The target was a rhodanese domain-containing protein from Nautiliaceae.

Target sequence: MENIDLILLNKINEHFKHFDQEFLKLKPCRIKVEEVIEKIKNDEKILILDIRTEYETSLVGYTYKNTLNIPLNKLFEEENIEKLLQYKDHTIIVSCHSGARTIVATAFLHLLGIENSKSLEGGIAAFADAVKP

Starting minibinder sequence: QSRLELIYEFLEENFSALKDEPDEQNKVLVRLMLLMAEILERAARAEGASPSFRRRVRSMIRRFRRFLQ

This is the structural model for those sequences.
């Protein structure tokens, strides 16, 4: 195990007690695109966190005013976690292409204290489907 | 069902969903899952989990490492 991996291991171990049965079994950190659309219509504090690669976002992306693109390979760097901690009054919607990657990413965000993050079911593709004419 | 078993099932379920699509982001996810699996192995040893459970966790760790190579 490399020294960098050991540092992350210790951080995860410190927060391991918060990884409870409700989170693991019921996955309460999920949110459907319909609920996100409703929150936007009600002008609620929402941040869309797009964890796709820079290449993917260069081709298709969100135009929503409160959007950050932090690729997954950079997401857990200290400066990015510190940035996300500034959004405690927001609901952070973690988005990828189809939703599969965000379950794991959101679990780790919760372990690091970003408990206001939610995994967007269906990713950006679900938004495209939901807003079709 | 124990907390350790729930963590094992979480890792197994998500690896099964990811293993057939080897791209760079899936490798980042499996790397994170490997870190959690290593925590699970340490906890299983410290809490005296059954030898069969400890073997399953070590097997999972080997599978994650193989995926990342």
């Amino acid at each position: 195990m490399e020294n960098i991996d050991l540092i992350l291991l210790n951080k995860i171990n410190e927060h391991f007690k918060h990884f409870d049965q409700e989170f693991l079994k019921l996955k309460p950190c999920r949110i459907k695109v319909e609920e996100v659309i409703e929150k936007i219509k009600n002008d609620e504090k929402i941040l869309i966190l797009d964890i796709r690669t820079e290449y993917e976002t260069s081709l298709v992306g969100y135009t929503y005013k409160n959007t950050l693109n932090i690729p997954l390979n950079k997401l857990f760097e200290e400066e990015n976690i510190e940035k996300l901690l500034q959004y405690k009054d927001h609901t952070i919607i973690v988005s990828c292409h189809s939703g599969a990657r965000t379950i794991v990413a959101t679990a780790f965000l919760h372990l690091l204290g970003i408990e206001n993050s939610k995994s967007l079911e269906g990713g950006i593709a679900a938004f495209a489907d939901a807003v079709k004419p | 069902q124990s907390r350790l078993e729930l963590i094992y099932e979480f890792l197994e379920e998500n690896f099964s969903a990811l293993k057939d699509e080897p791209d760079e982001q899936n490798k980042v996810l499996v790397r994170l899952m490997l870190l959690m699996a290593e925590i699970l192995e340490r906890a299983a040893r410290a809490e005296g989990a059954s030898p069969s459970f400890r073997r399953r966790v070590r097997s999972m760790i080997r599978r994650f490492r193989r995926f990342l190579q």

Nothing was measured in the laboratory: every structure was computed, and each effect was judged from the predicted interface.

## Ile39 to Val

The first mutant changed Ile39 to Val in binder helix 2, where the isoleucine had rested against target Leu9, Ile12 and Phe16. Predicted affinity rose sharply, and the edit was carried forward.

Val39 kept target Ile12 and Phe16 and exchanged Leu9 for Asn13. Binder Leu4 and Ala43 also reached target Phe16, and binder Arg31 formed a salt bridge with target Asp5. Valine is one carbon smaller than isoleucine, which probably let the binder settle more closely against this target helix.

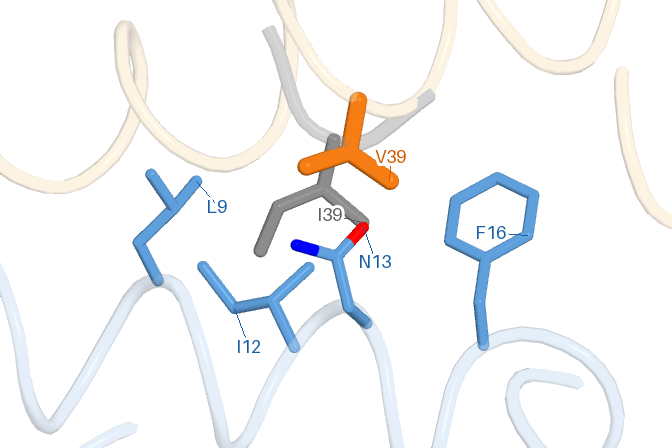
Ile39 to Val, with the old side chain in gray, the new one in orange, and target Leu9, Ile12, Asn13 and Phe16 in blue. Dashes in these pictures mark polar contacts in a single prediction; the text counts only contacts that most of the models share.

## Leu18 to Met

Leu18 to Met altered a position in binder helix 1 that had no consistent target contact. The mutant came out behind the best design so far in the prediction and was dropped. Met18 reached target Val104, but that contact may not have repaid the cost of ordering a more flexible side chain.

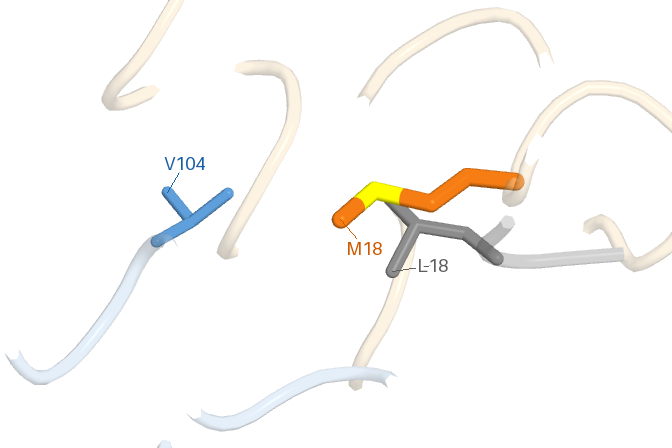
Leu18 to Met beside target Val104.

## Asn14 to Met, Leu29 to Tyr

This mutant combined Asn14 to Met in helix 1 with Leu29 to Tyr in helix 2. Both original residues touched target Val104, and the leucine also met target Leu72 and Arg101. The pair was predicted to be strongly deleterious and was discarded.

The binder could no longer be placed reliably on the target. A bulky ring with a hydroxyl may have fitted poorly into the leucine's site, although the edits were not tested separately.

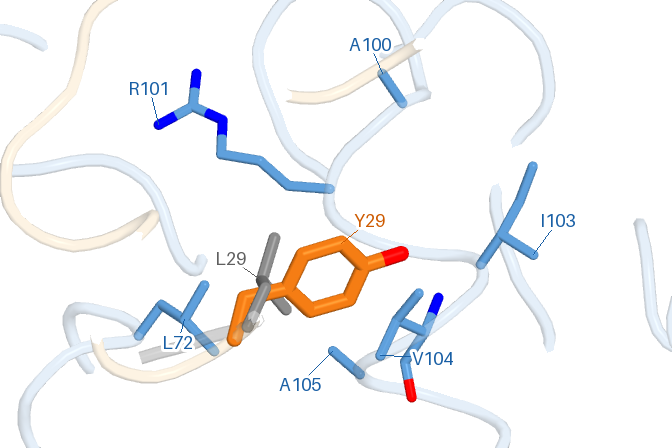
Leu29 to Tyr, laid onto the earlier design's pose, near target Leu72, Arg101, Val104 and Ala105.

## Leu40 to Tyr

Leu40 to Tyr replaced a helix 2 residue that leaned on target Phe16. The modelled interaction became much weaker, so leucine was retained.

Tyr40 still touched target Phe16, and binder Val39 gained target Leu9. However, binder Leu4 lost target Phe16, binder Ile7 lost target Phe19, and the salt bridge from binder Arg31 to target Asp5 disappeared. The larger ring seems to have shifted the binder, undoing part of the fit gained with Val39.

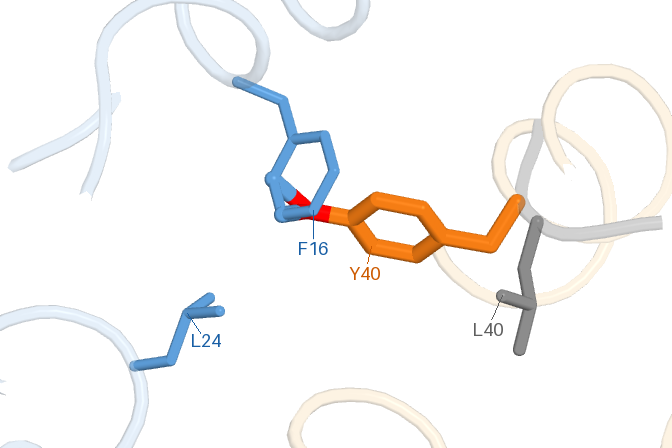
Leu40 to Tyr with target Phe16 and Leu24.

## Ile7 to Val, Phe10 to Leu, Met36 to Trp

Ile7 to Val and Phe10 to Leu in helix 1 were made together with Met36 to Trp in helix 2. The isoleucine had contacted target Phe16, Phe19 and Leu24, the phenylalanine target Leu24, and the methionine target Phe19 and Phe108. The mutant fell far behind in the prediction and was set aside.

No dependable binding arrangement emerged. Tryptophan may have crowded the target's aromatic rings, or the smaller helix 1 residues may have left gaps in the hydrophobic packing.

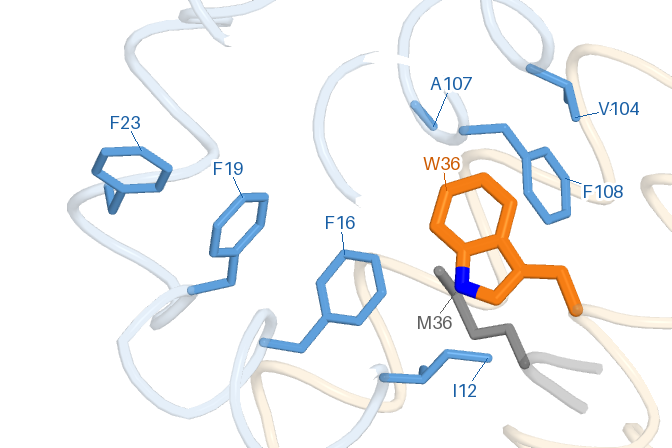
Met36 to Trp among target residues including Ile12, Phe16, Phe19 and Phe108.

## Asn26 to Ser

Asn26 to Ser shortened a helix 2 residue with no lasting contact to the target. Predicted affinity fell, and the best design so far was unchanged. Ser26 had no regular target partner either, so the contacts did not explain the result.

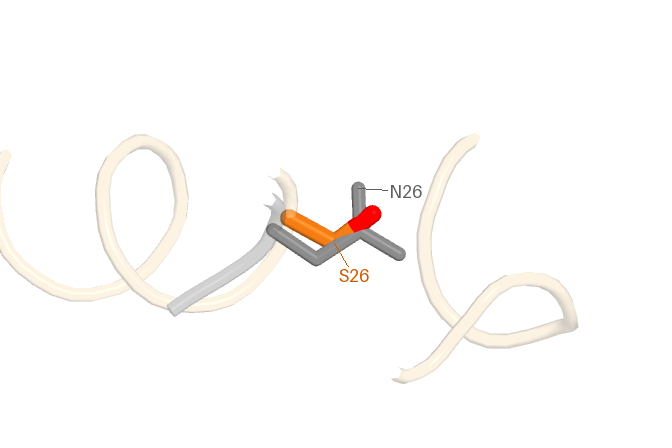
Asn26 to Ser, with no target residue near enough to be drawn.

## Leu29 to Phe, Met36 to Tyr, Leu40 to Thr

Binder helix 2 received Leu29 to Phe, Met36 to Tyr and Leu40 to Thr. Leu29 had sat against target Leu72, Arg101 and Val104, Met36 against target Phe19 and Phe108, and Leu40 against target Phe16. The modelled interaction weakened greatly, and none of the edits was kept.

The binder's position became uncertain. Rigid rings may have been too bulky at positions 29 and 36, and a small polar threonine would probably cover target Phe16 less well. No single edit could be blamed.

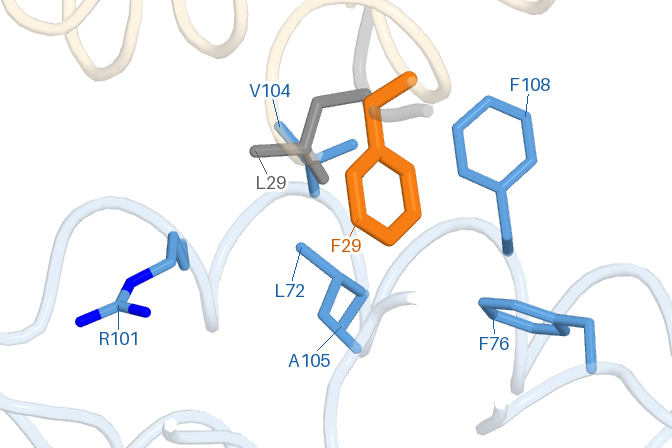
Leu29 to Phe near target Leu72, Phe76, Arg101, Val104 and Phe108.

## Leu6 to Met

Leu6 to Met changed a helix 1 residue that only grazed target Gln21 and Leu24. The edit was predicted to be deleterious and was not adopted. Met6 lay against target Asp20 instead, whose charged side chain probably offered little to a hydrophobic partner.

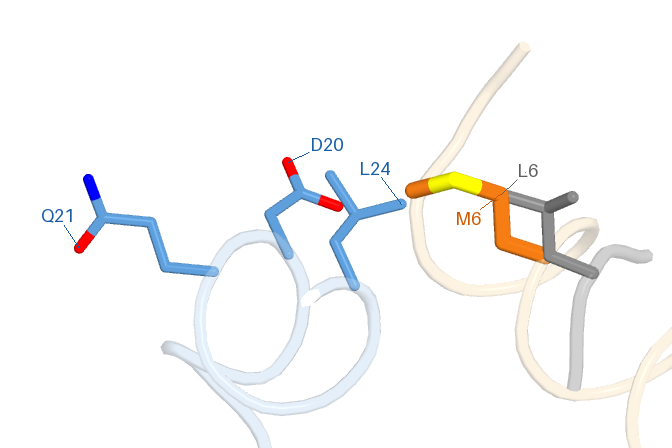
Leu6 to Met with target Asp20, Gln21 and Leu24.

## Glu21 to Leu

Glu21 to Leu lay in the loop between binder helices 1 and 2. The glutamate had hydrogen bonded to target Ser98, touched target Ala100 and Arg101, and formed a salt bridge with that arginine. Predicted affinity dropped steeply, and glutamate stayed.

Leu21 held no stable target contact, while binder Leu6 picked up target Asp20. A leucine side chain can neither pair with a charge nor accept a hydrogen bond, so the loop had most likely lost a polar anchor.

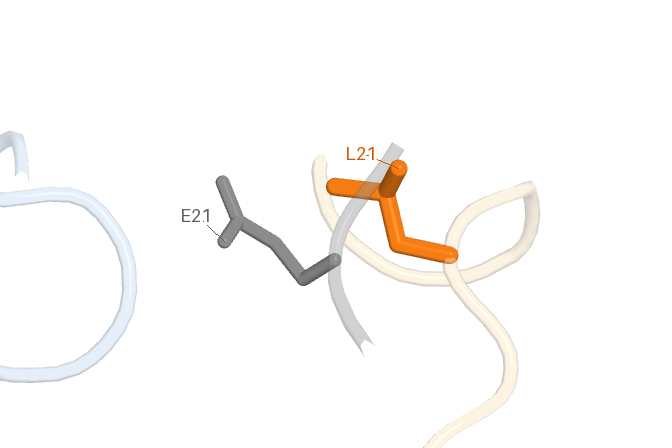
Glu21 to Leu, with the old binder laid onto the new pose and no target residue close enough to be drawn.

## Asn14 to Leu, Arg31 to Leu, Met36 to Lys

This mutant carried Asn14 to Leu in helix 1, with Arg31 to Leu and Met36 to Lys in helix 2. The asparagine had touched target Val104, the arginine had paired with target Asp5, and the methionine had met target Phe19 and Phe108. It came out far behind in the prediction and was rejected.

The modelled complex was too uncertain to show new contacts. Plausible causes included removing the salt bridge and placing a charged lysine in a hydrophobic patch, though the edit at position 14 may also have contributed.

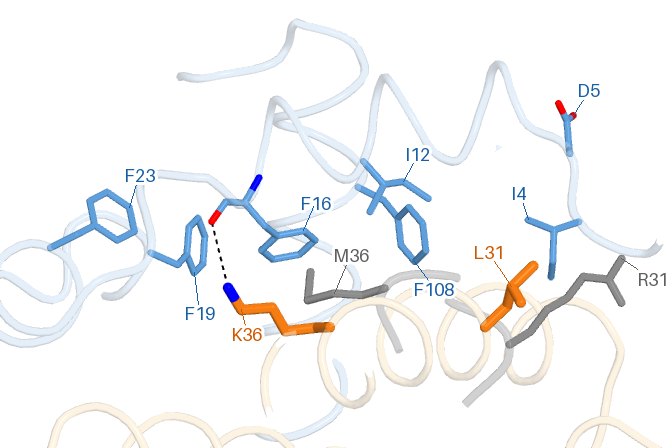
Met36 to Lys and Arg31 to Leu, with target residues including Asp5, Ile12, Phe19 and Phe108.

## Gln25 to Gly, Asn26 to Ser

Gln25 to Gly was paired with Asn26 to Ser near the start of helix 2. The glutamine had hydrogen bonded to target Arg101 and the backbone of target Ile51, and had lain against target Thr53, Leu72 and Arg101. The asparagine had no consistent partner. The modelled interaction got stronger, and both edits entered the best design so far.

Gly25 only brushed target Leu72 and Asn73, and Ser26 lightly touched target Arg101. Binder Glu24 gained target Asn73, binder Leu32 gained target Leu8, and binder Arg31 added a salt bridge to target Glu2, while binder Val39 lost target Asn13. Because Asn26 to Ser alone had been unfavorable, the gain appeared to require Gly25, by itself or with the serine. Despite its hydrogen bonds, the glutamine may have propped the helix away from the target.

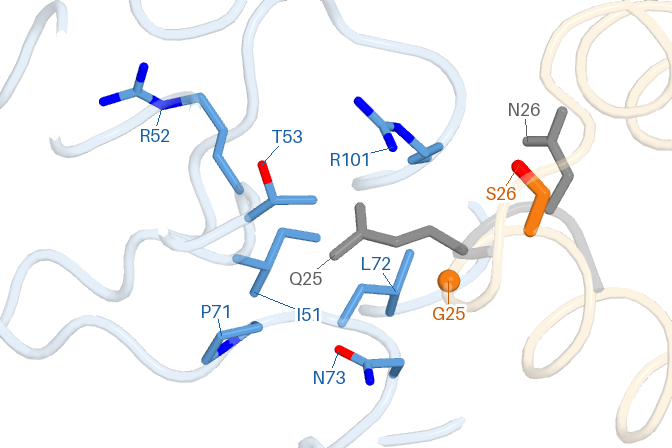
Gln25 to Gly and Asn26 to Ser near target Ile51, Thr53, Leu72, Asn73 and Arg101.

## Val28 to Thr, Arg45 to Glu, Met60 to Leu

Val28 to Thr and Arg45 to Glu in helix 2 were combined with Met60 to Leu in helix 3. Of the old residues, only the valine regularly touched the target, at Asn73. The combination was predicted to be beneficial, and all three edits were carried forward.

Thr28 made glancing contact with target Leu72, Asn73 and Phe76. Binder Glu45 and Leu60 stayed out of the interface, and binder Arg31 lost its bridge to target Glu2. A hydroxyl might suit the polar surroundings of target Asn73, but the contacts neither explained the gain nor identified its source.

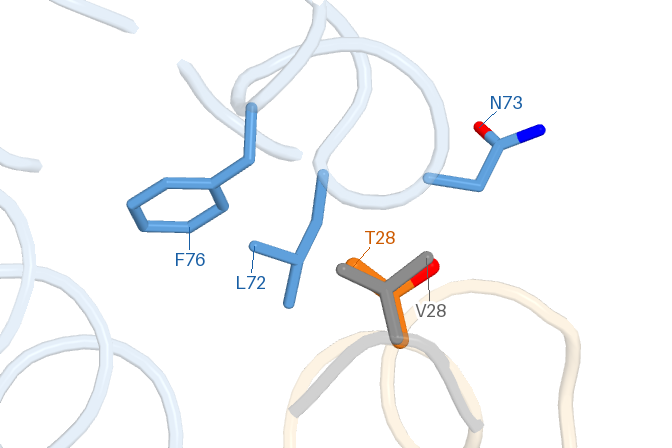
Val28 to Thr with target Leu72, Asn73 and Phe76.

## Gly25 to Glu, Leu32 to Gly, Val39 to Ile

Gly25 to Glu, Leu32 to Gly and Val39 to Ile all lay in helix 2. The glycine had skimmed target Leu72 and Asn73, the leucine had nestled against target Leu8, Phe76 and Phe108, and the valine had met target Ile12, Asn13 and Phe16. Predicted affinity fell sharply, and the mutant was discarded.

No reliable placement was found. Glycine at 32 removed a hydrophobic side chain and may have loosened the helix, while the other edits restored bulk where smaller residues had been favored. Any of these could have contributed.

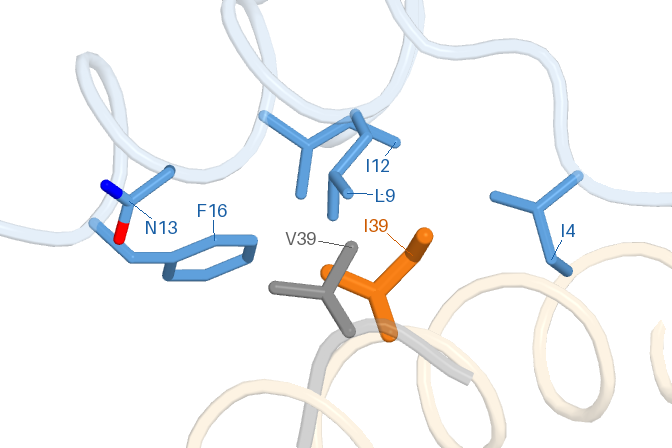
Val39 to Ile with target Ile4, Leu9, Ile12, Asn13 and Phe16.

## Leu6 to Trp, Leu32 to Val

Leu6 to Trp changed a helix 1 residue then touching target Gln21, and Leu32 to Val changed the helix 2 contact with target Leu8, Phe76 and Phe108. Together they were predicted to be strongly deleterious, and both leucines were retained.

The binder had no well-defined position on the target. Valine is shorter than leucine and less suited to helices, so it may have left the hydrophobic site underfilled. Crowding by tryptophan could not be excluded.

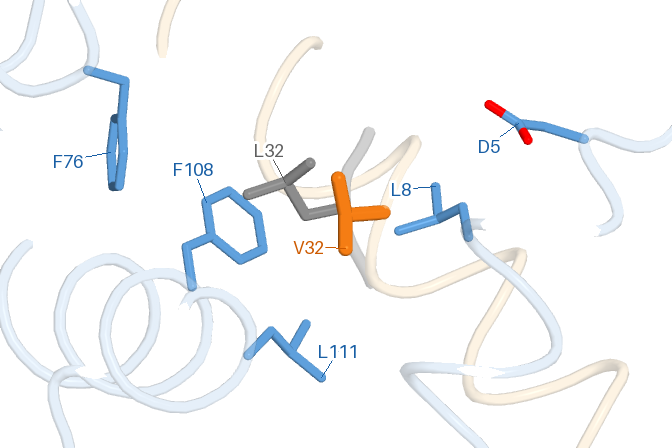
Leu32 to Val with target Asp5, Leu8, Phe76, Phe108 and Leu111.

## Leu6 to Phe, Glu21 to Gln, Glu24 to Ala

This mutant joined Leu6 to Phe in helix 1, Glu21 to Gln in the loop and Glu24 to Ala in helix 2. The old residues had, respectively, touched target Gln21, formed a salt bridge with target Arg101 and rested on target Asn73. The modelled interaction got weaker, and the edits were dropped.

Phe6 spread across target Asp20, Gln21, Leu24 and Lys25, and binder Ala24 kept target Asn73, but binder Gln21 only grazed target Arg101. Loss of the charge pair was a plausible cause, consistent with Glu21 to Leu, though it was not isolated here.

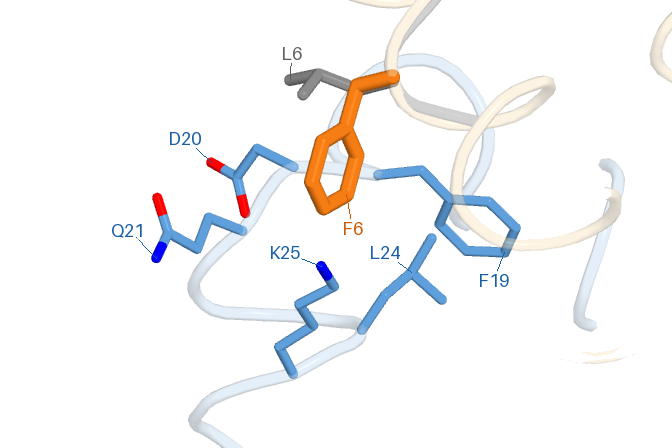
Leu6 to Phe with target Phe19, Asp20, Gln21, Leu24 and Lys25.

## Glu9 to His, Val39 to Ile

Glu9 to His in helix 1 accompanied Val39 to Ile in helix 2. The glutamate had marginal contact with target Lys25, and the valine lay against target Ile12, Asn13 and Phe16. The mutant came out behind in the prediction and was not kept.

His9 had no persistent partner, whereas Ile39 kept the valine's contacts and added target Leu9. The result agreed with the earlier preference for valine, suggesting that the extra carbon hindered the fit, but losing a negative charge near target Lys25 may also have mattered.

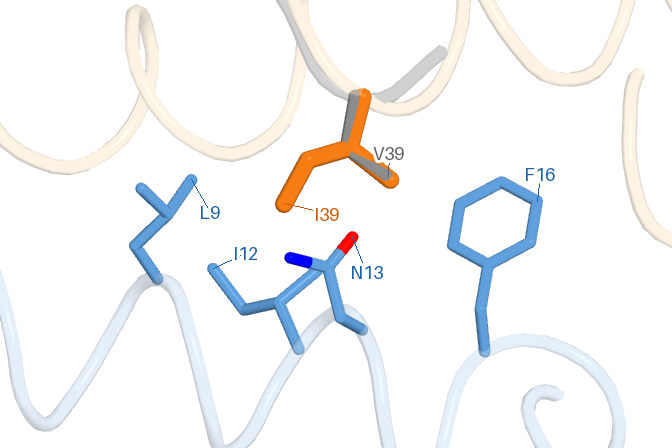
Val39 to Ile with target Leu9, Ile12, Asn13 and Phe16.

## Final design and target preferences

The best design overall carried Gln25 to Gly, Asn26 to Ser, Val28 to Thr, Ile39 to Val, Arg45 to Glu and Met60 to Leu. It came out far ahead of the starting design in the prediction, with a confidently modelled interface.

Final minibinder sequence: QSRLELIYEFLEENFSALKDEPDEGSKTLVRLMLLMAEVLERAAEAEGASPSFRRRVRSLIRRFRRFLQ

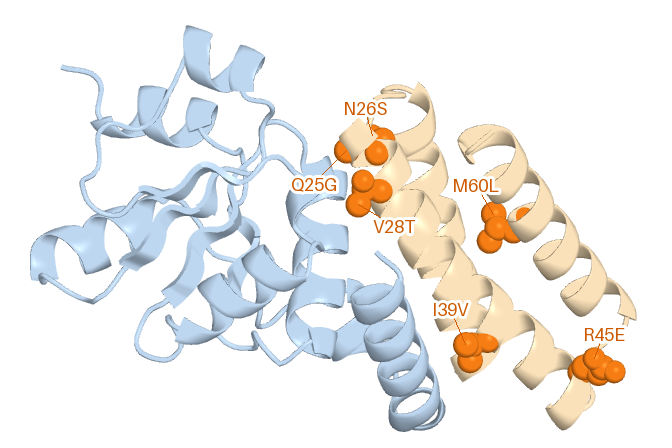
The final complex, with the target in pale blue, the binder in pale orange and side chains that differ from the start as orange spheres.

The predictions favored a helix 2 face of moderately sized, nonaromatic hydrophobic residues. Binder Leu29, Leu32, Met33 and Met36 covered a surface including target Leu8, Phe19, Leu72, Phe76, Val104 and Phe108. Binder Val39, Leu40 and Ala43 gathered around target Phe16 with Arg3, Leu4 and Ile7 from helix 1. Single edits supported valine over isoleucine at 39 and leucine over tyrosine at 40, while the evidence at 29, 32 and 36 came only from combined edits.

Around this core, the favored designs offered complementary charges, with binder Glu21 and Asp23 against target Arg101 and binder Arg31 against target Asp5. Only Glu21 among these was tested alone. Glycine at 25 was favored together with serine at 26, and leucine was preferred to methionine at 6 and 18. The predictions argued against removing the charge at binder position 21, and against combinations that shrank Leu32, put rings at 29 or 36, or put lysine at 36. They also gave no general reward for reaching additional target residues, so a longer side chain was worth avoiding wherever it disturbed the binder's other contacts.